A nanobody against a DUF3806 domain-containing protein

How does a binder cover a surface that is both oily and acidic? It must shield nonpolar side chains from water without stranding the carboxylates between them. That was the problem posed by a largely helical site on our target, a DUF3806 domain-containing protein from Gammaproteobacteria. Every structure and binding effect here was computed, and none was measured in a laboratory.

The target sequence: MSVSGSELKQLMIDTAADASAYAAEEFAATLDQSVESLETVDQLILQAREKYGQDIHNSEIIFTLCNMFGAYVGEIFRNQYGGTWVYDASDNQAPSVFLQKGEYTFAFAGIIYQRLINDQTLSVRRYYEEAVTNAVPKQ

The starting nanobody: QVQLVESGGALVQPGGSLRLSCAASGFTFGTFAMRWYRQAPGKEREWVAGMLPYLGLTSYEDSVKGRFTISRDDARNTVYLQMNSLKPEDTAVYYCNVFSDGFYWGQGTQVTVSS

Backbone model:
């Protein structure tokens, strides 16, 4: 079943709210939709790795965390700078949901994945700041 | 292959109760957030209730809070929506949803509240 643009927007808002509830309940952490809270997301990713241990490599756990935190980060960006959520199910190895701002596309779930699995030195907060610099010129 | 099958929709009088079921397969039950949405005629689908993964914490849209309860039965891989104090405004097709490697919906079940 395809998803209309307005349905997708609402689903991503709902998914971002789930991330905040999950952070509070599973980690006693506050996600308040501020840019500053992206440092909290960076820490939550490390805490999730400790919590799940070897299970962190389970694809369903990965999808759960990446979907929720990716939606959360993207909603911060969209609320501040605009953009349009886009759903692409054509390739199961690429992010299925991304935010489009002008000519740029941002797979926020992808950066969650990279920090979670591949490179714990990658910062979600820094990625967000680079996304803003690239997509929102200050001229 | 993710599949969701809703059931339990019926015609009921105002003030009545129904329990909807969503039988889930194709993923490990409890791993993803599961949600109920509804779509009234001529309207877009709206969120009704959700259940977070693992601990299963629940949340509700304001107009149904106190009347509807989402729950699950892990042995049956089934999510429920218990609907009490039904109003004509609750008339809609009810869908369950999961967001895993994509968005998945069931075919929906019709709830009609009228005297």
């Amino acid at each position: 079943m395809s998803v209309s643009g307005s349905e997708l927007k609402q689903l991503m808002i709902d998914t971002a709210a789930d991330a905040s509830a999950y952070a509070a309940e599973e980690f006693a952490a506050t996600l308040d939709q501020s840019v500053e809270s992206l440092e909290t997301v960076d820490q939550l990713i490390l805490q999730a790795r400790e919590k799940y241990g070897q299970d962190i490599h389970n694809s369903e756990i990965i999808f759960t965390l990446c979907n929720m935190f990716g939606a959360y980060v993207g909603e911060i960006f969209r609320n501040q700078y605009g953009g349009t959520w886009v759903y692409d199910a054509s390739d199961n190895q690429a992010p299925s949901v991304f935010l489009q701002k002008g000519e740029y596309t941002f797979a926020f779930a992808g950066i969650i994945y990279q920090r979670l699995i591949n490179d714990q030195t990658l910062s979600v907060r820094r990625y967000y700041e680079e996304a803003v610099t690239n997509a929102v010129p200050k001229q | 292959q993710v599949q969701l099958v809703e059931s339990g929709g019926a015609l009921v009088q105002p003030g009545g109760s129904l329990r909807l079921s969503c039988a889930a397969s194709g993923f490990t039950f409890g791993t993803f957030a599961m949600r109920w949405y509804r779509q009234a005629p001529g309207k877009e689908r709206e969120w009704v209730a959700g259940m977070l993964p693992y601990l299963g914490l629940t949340s509700y849209e304001d107009s149904v809070k106190g009347r509807f309860t989402i729950s699950r039965d892990d042995a049956r891989n089934t999510v429920y929506l218990q609907m009490n104090s039904l109003k004509p405004e609750d008339t809609a097709v009810y869908y369950c949803n999961v967001f895993s490697d994509g968005f998945y919906w069931g075919q929906g079940t019709q709830v009609t509240v009228s005297s």

Numbering ran sequentially along each chain, without an antibody scheme. Each variant was compared with the parent sequence, meaning the best design so far. The first parent had no reliable placement on the target.

Following A to S at position 33 in CDR1, the complex showed improved predicted binding. A defined pose emerged, with the new hydroxyl hydrogen-bonded to target D18, something alanine's methyl could not offer. This variant became the parent.

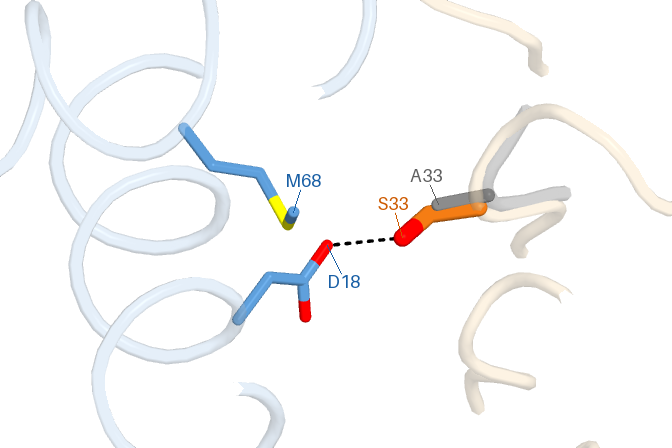
A to S at position 33, with the old side chain gray, the new one orange and target D18 and M68 blue. Dashes in these pictures mark polar contacts in a single prediction; the description keeps to bonds found in a majority of the models.

With F to T at position 27 and T to P at position 28, both in CDR1, predicted affinity fell sharply. F27 had only grazed target E60, whereas T28 had hydrogen-bonded to it through backbone and side chain. Proline lacks both donors, which might explain why the pose became uncertain, though neither substitution was tested alone.

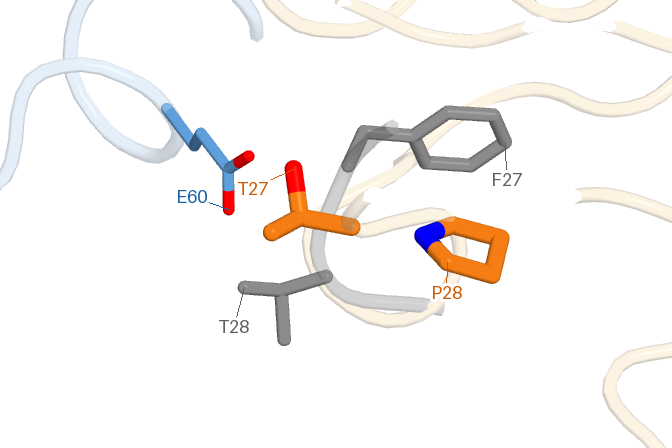
F to T at position 27 and T to P at position 28, overlaid on the parent's pose near target E60.

For S to P at position 33, the computed verdict was strongly unfavorable. The model no longer settled on a pose. Like alanine, proline could not donate a hydrogen bond to target D18, suggesting that the hydroxyl mattered.

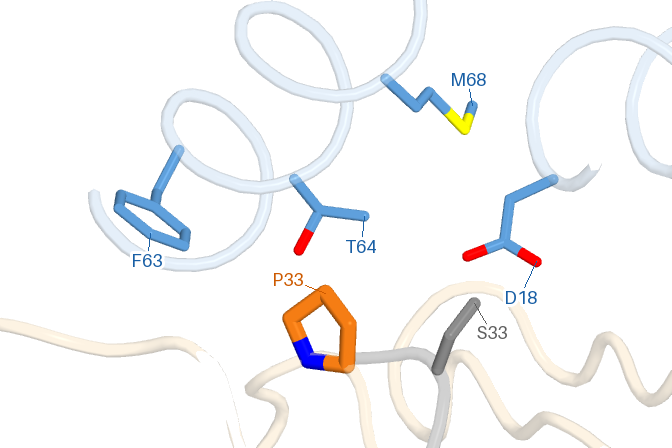
S to P at position 33, with target D18, F63, T64 and M68.

In the calculations, L to Y at position 57 in CDR2 appeared to compromise binding severely. Leucine had rested against target E25, and tyrosine left no dependable pose. That lone contact did not explain so large an effect.

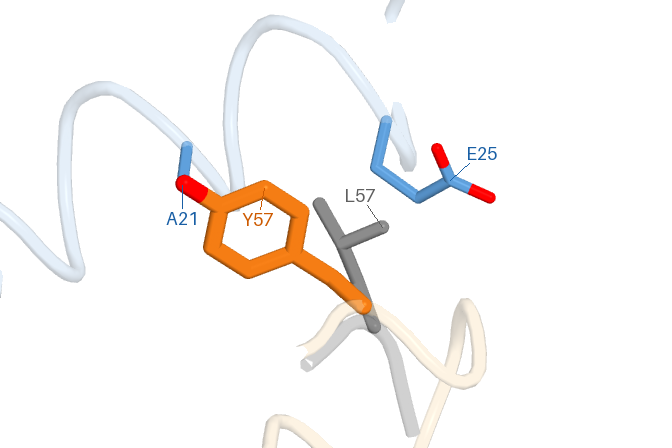
L to Y at position 57, overlaid on the parent's pose near target A21 and E25.

Following S to A at position 33 and D to N at position 101 in CDR3, modelled binding was greatly impaired. S33 had bonded to target D18 and D101 had lain against target F63, but now the placement was unresolved. Restoring the original alanine could have been enough, so asparagine's role remained unclear.

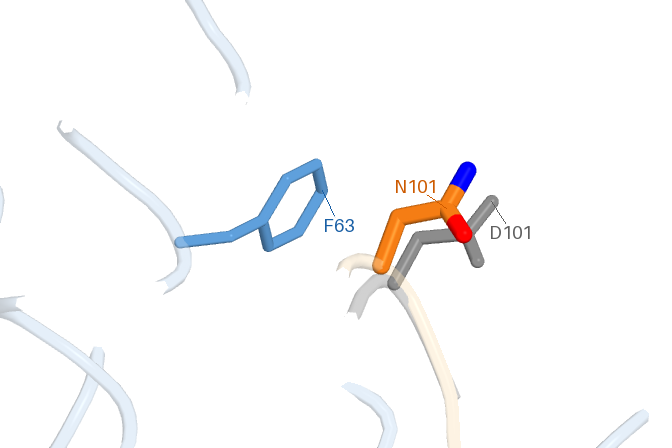
D to N at position 101, overlaid on the parent's pose near target F63.

With F to Y at position 103 in CDR3, predicted affinity dropped steeply. Phenylalanine had nestled against target L8, L11 and M12, its backbone bonding to target Y87. Tyrosine gave no convincing pose, perhaps because its hydroxyl was costly to bury among those nonpolar groups.

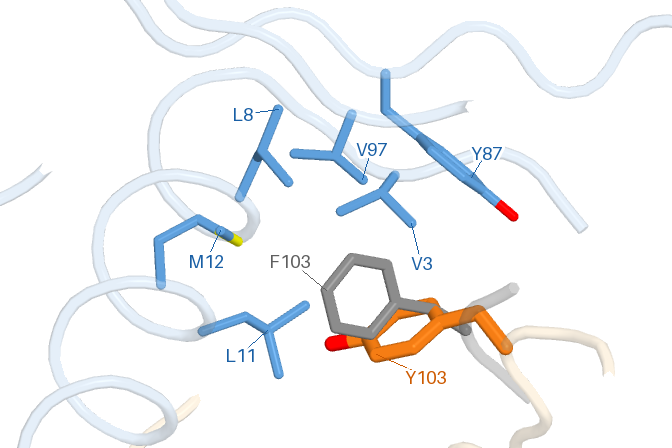
F to Y at position 103, overlaid on the parent's pose near target L8, L11, M12 and Y87.

For F to W at position 99 in CDR3, the computed verdict was strongly favorable. Both rings met target T15, N67 and V97, but the larger indole plausibly filled the space better. The nanobody also shifted: its T28 and T31 left target E60, while its L52, Y54 and L55 reached target T64, E60 and Y22, respectively. This became the parent.

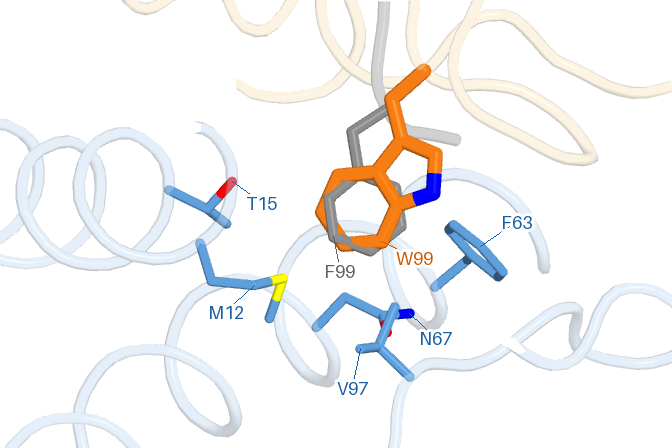
F to W at position 99, with target M12, T15, N67 and V97.

N to D at position 97 and D to Y at position 101, both in CDR3, appeared to weaken modelled binding drastically. N97 had brushed target L11, and D101's backbone now bonded to target Y87. Either a charge beside leucine or a bulky ring in the loop could explain why no clear pose survived.

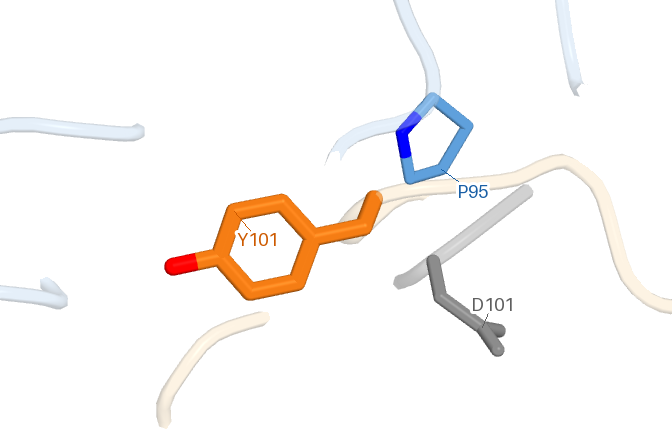
D to Y at position 101, with target P95.

Following S to R at position 59 in CDR2, predicted binding was much worse. Serine had hardly reached target D18, whereas arginine formed a salt bridge with it and bonded to target D14's backbone. However, the pose moved. Binder T28 regained target E60, while binder F32, L52 and Y54 lost their packing on target F63, T64 and E60. The attractive ion pair apparently cost too much elsewhere.

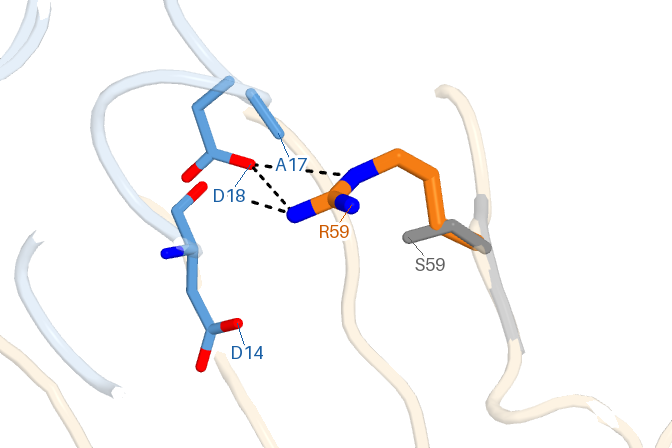
S to R at position 59, with the parent overlaid on the new pose near target D14, A17 and D18.

With S to D at position 100 in CDR3, computed affinity fell. Serine had skimmed target F63, and aspartate found no lasting partner. As the nanobody shifted, its T31 gained contacts, but its R35 lost a hydrogen bond to target T15 and its Y37 left target L11. Those indirect losses may have decided the result.

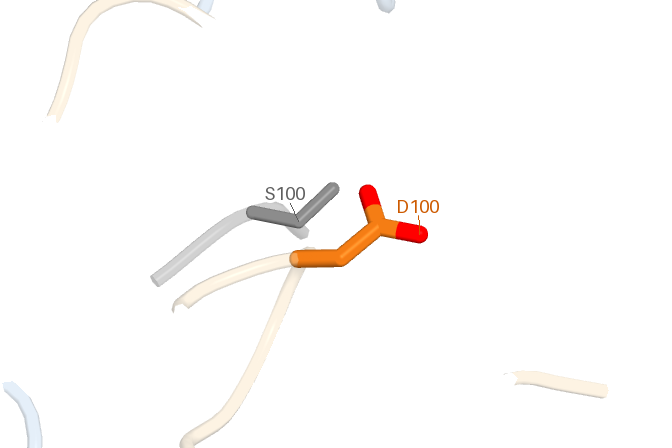
S to D at position 100, with the parent overlaid on the new pose and no target residue close enough to draw.

For D to S at position 101, the predicted verdict was strongly unfavorable. The pose became uncertain, although serine could in principle have kept the backbone bond to target Y87. Perhaps aspartate helped shape the loop, but the contacts did not establish that.

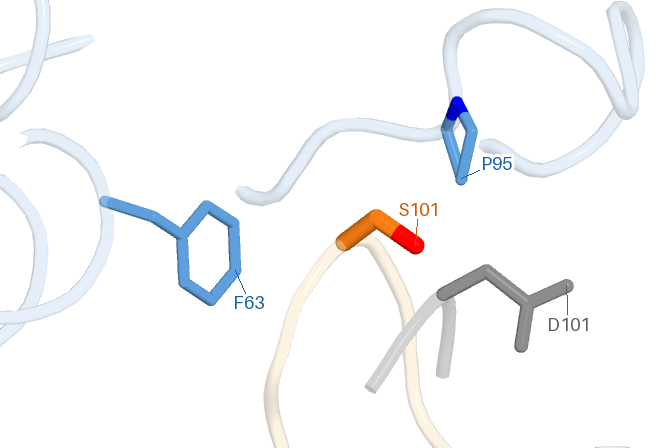
D to S at position 101, with target F63 and P95.

In the model, F to Q at position 103 appeared to damage binding badly. Replacing the ring that covered target L8 and L11 with a polar amide left no credible pose, again suggesting a need for nonpolar surface.

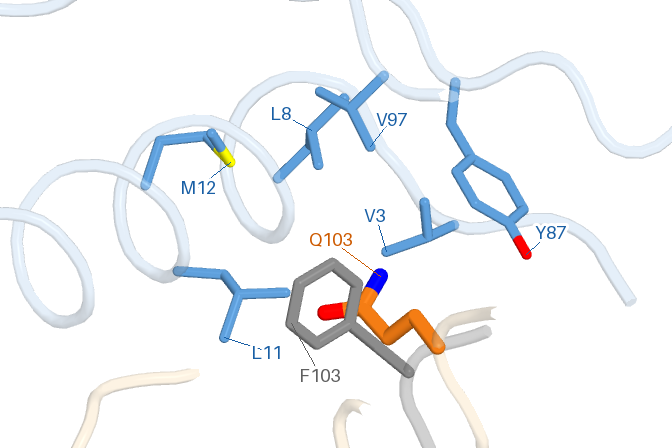
F to Q at position 103, with target L8, L11, M12 and Y87.

Following L to F at position 57 and G to Y at position 102 in CDR3, predicted binding improved. Phenylalanine kept leucine's contacts with target A21, Y22 and E25. Tyrosine traded glycine's backbone bond to target Y87 for packing against that residue and target A89. Binder L55 and F103 also reached target I61 and M12, respectively. Broader coverage probably helped, though neither ring could be credited separately. Both entered the parent sequence.

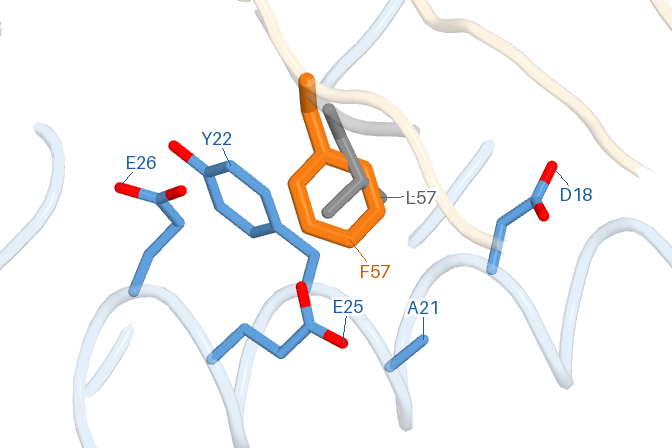
L to F at position 57, with target A21, Y22 and E25.

With Y to L at position 104 in CDR3, expected affinity fell sharply. Tyrosine had leaned on target M1, and leucine yielded no well-defined pose. Hydrophobicity alone seemed insufficient here.

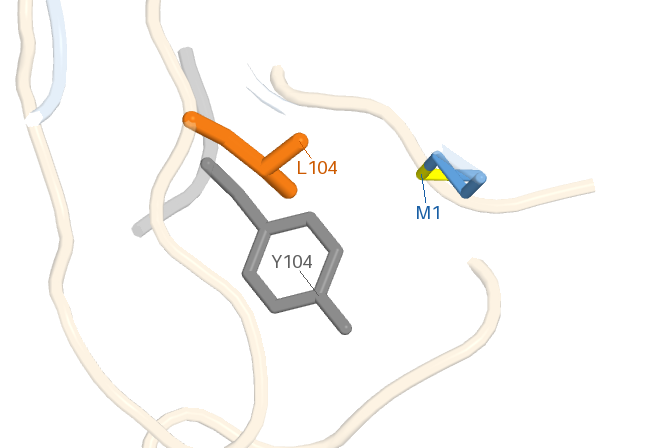
Y to L at position 104, with target M1.

For R to K at position 35 in CDR1 with Y to H at position 104, the computed verdict was strongly unfavorable. Histidine still touched target M1. Lysine kept the salt bridge to target D18 but lost arginine's packing on target D14 and hydrogen bond to target T15, while binder F32 left target E60. Arginine's broad guanidinium may have offered more than charge, though histidine could share responsibility.

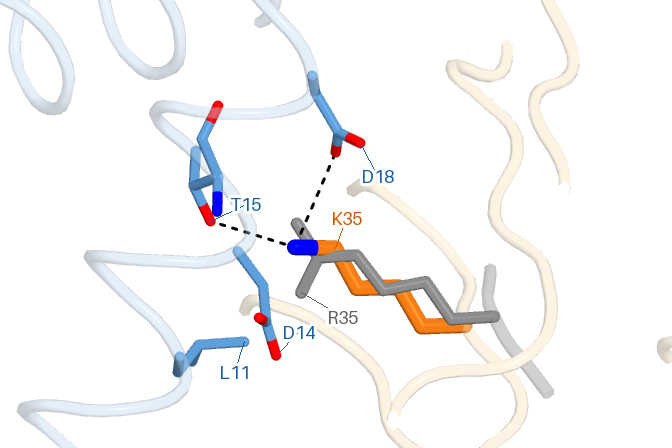
R to K at position 35, with target L11, D14, T15 and D18.

F to T at position 103 appeared to undermine predicted binding severely. Small, polar threonine presumably could not replace the ring's coverage of target L8, L11 and M12, and no trustworthy pose remained.

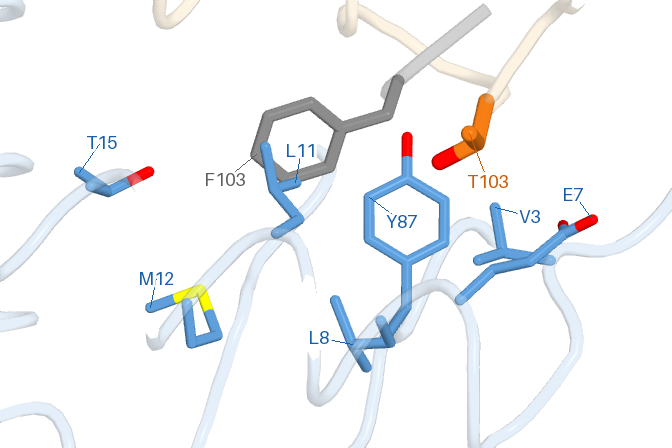
F to T at position 103, with target L8, L11, M12 and Y87.

Following L to I at position 55 in CDR2 and S to R at position 59, modelled binding improved. Isoleucine retained leucine's neighbors, target Y22, Y52, I61, T64 and L65. Where serine had only grazed the helix, arginine lay along target A17 and D18, forming a salt bridge to D18 and bonding to D14's backbone. Binder R35 gained a bond to target L11's backbone, and binder W99 reached target M12. The same arginine had hurt earlier, so isoleucine or the rings at binder positions 57 and 102 may have helped accommodate it. Both substitutions were kept.

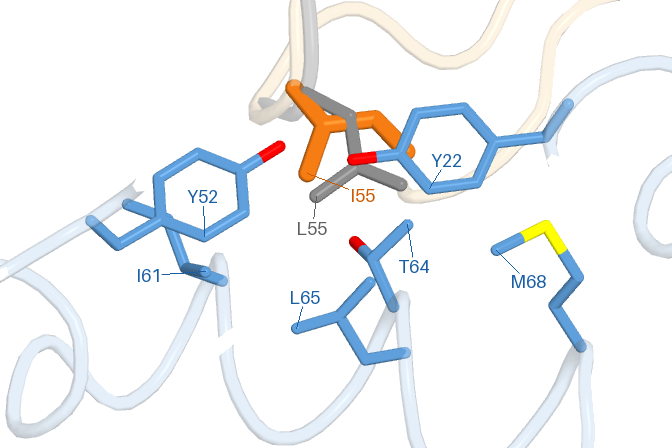
L to I at position 55, with target Y22, Y52, I61, T64 and L65.

That variant was the best overall, carrying S33, I55, F57, R59, W99 and Y102. It had a well-defined computed interface and far better predicted binding than the start.

The final sequence: QVQLVESGGALVQPGGSLRLSCAASGFTFGTFSMRWYRQAPGKEREWVAGMLPYIGFTRYEDSVKGRFTISRDDARNTVYLQMNSLKPEDTAVYYCNVWSDYFYWGQGTQVTVSS

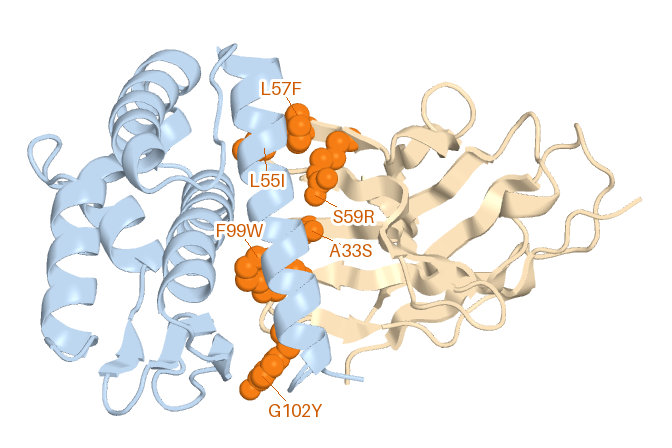
The final complex, with the target pale blue, the binder pale orange and side chains that differ from the start as orange spheres.

So what did this target want? The predictions favored large hydrophobic side chains in CDR3: W99 against target M12, T15, N67 and V97, and F103 against target V3, L8, L11 and M12. Beside them, binder Y102 covered target Y87, and binder Y104 met the target's N-terminus. In CDR2, aliphatic I55 and aromatic F57 covered the patch around target Y22, although both arrived in paired substitutions.

The acidic helix drew polar partners. Binder R35 and R59 paired with target D18, while framework Y37 and R45 engaged target D14 and E7. Binder S33 was favored early, although its bond to target D18 was absent from the final contacts.

The predictions argued against polar replacements for binder F103, proline at 33, tyrosine at 57, aspartate at 100, and giving up D101 or Y104. They favored an added salt bridge only where the surrounding packing survived.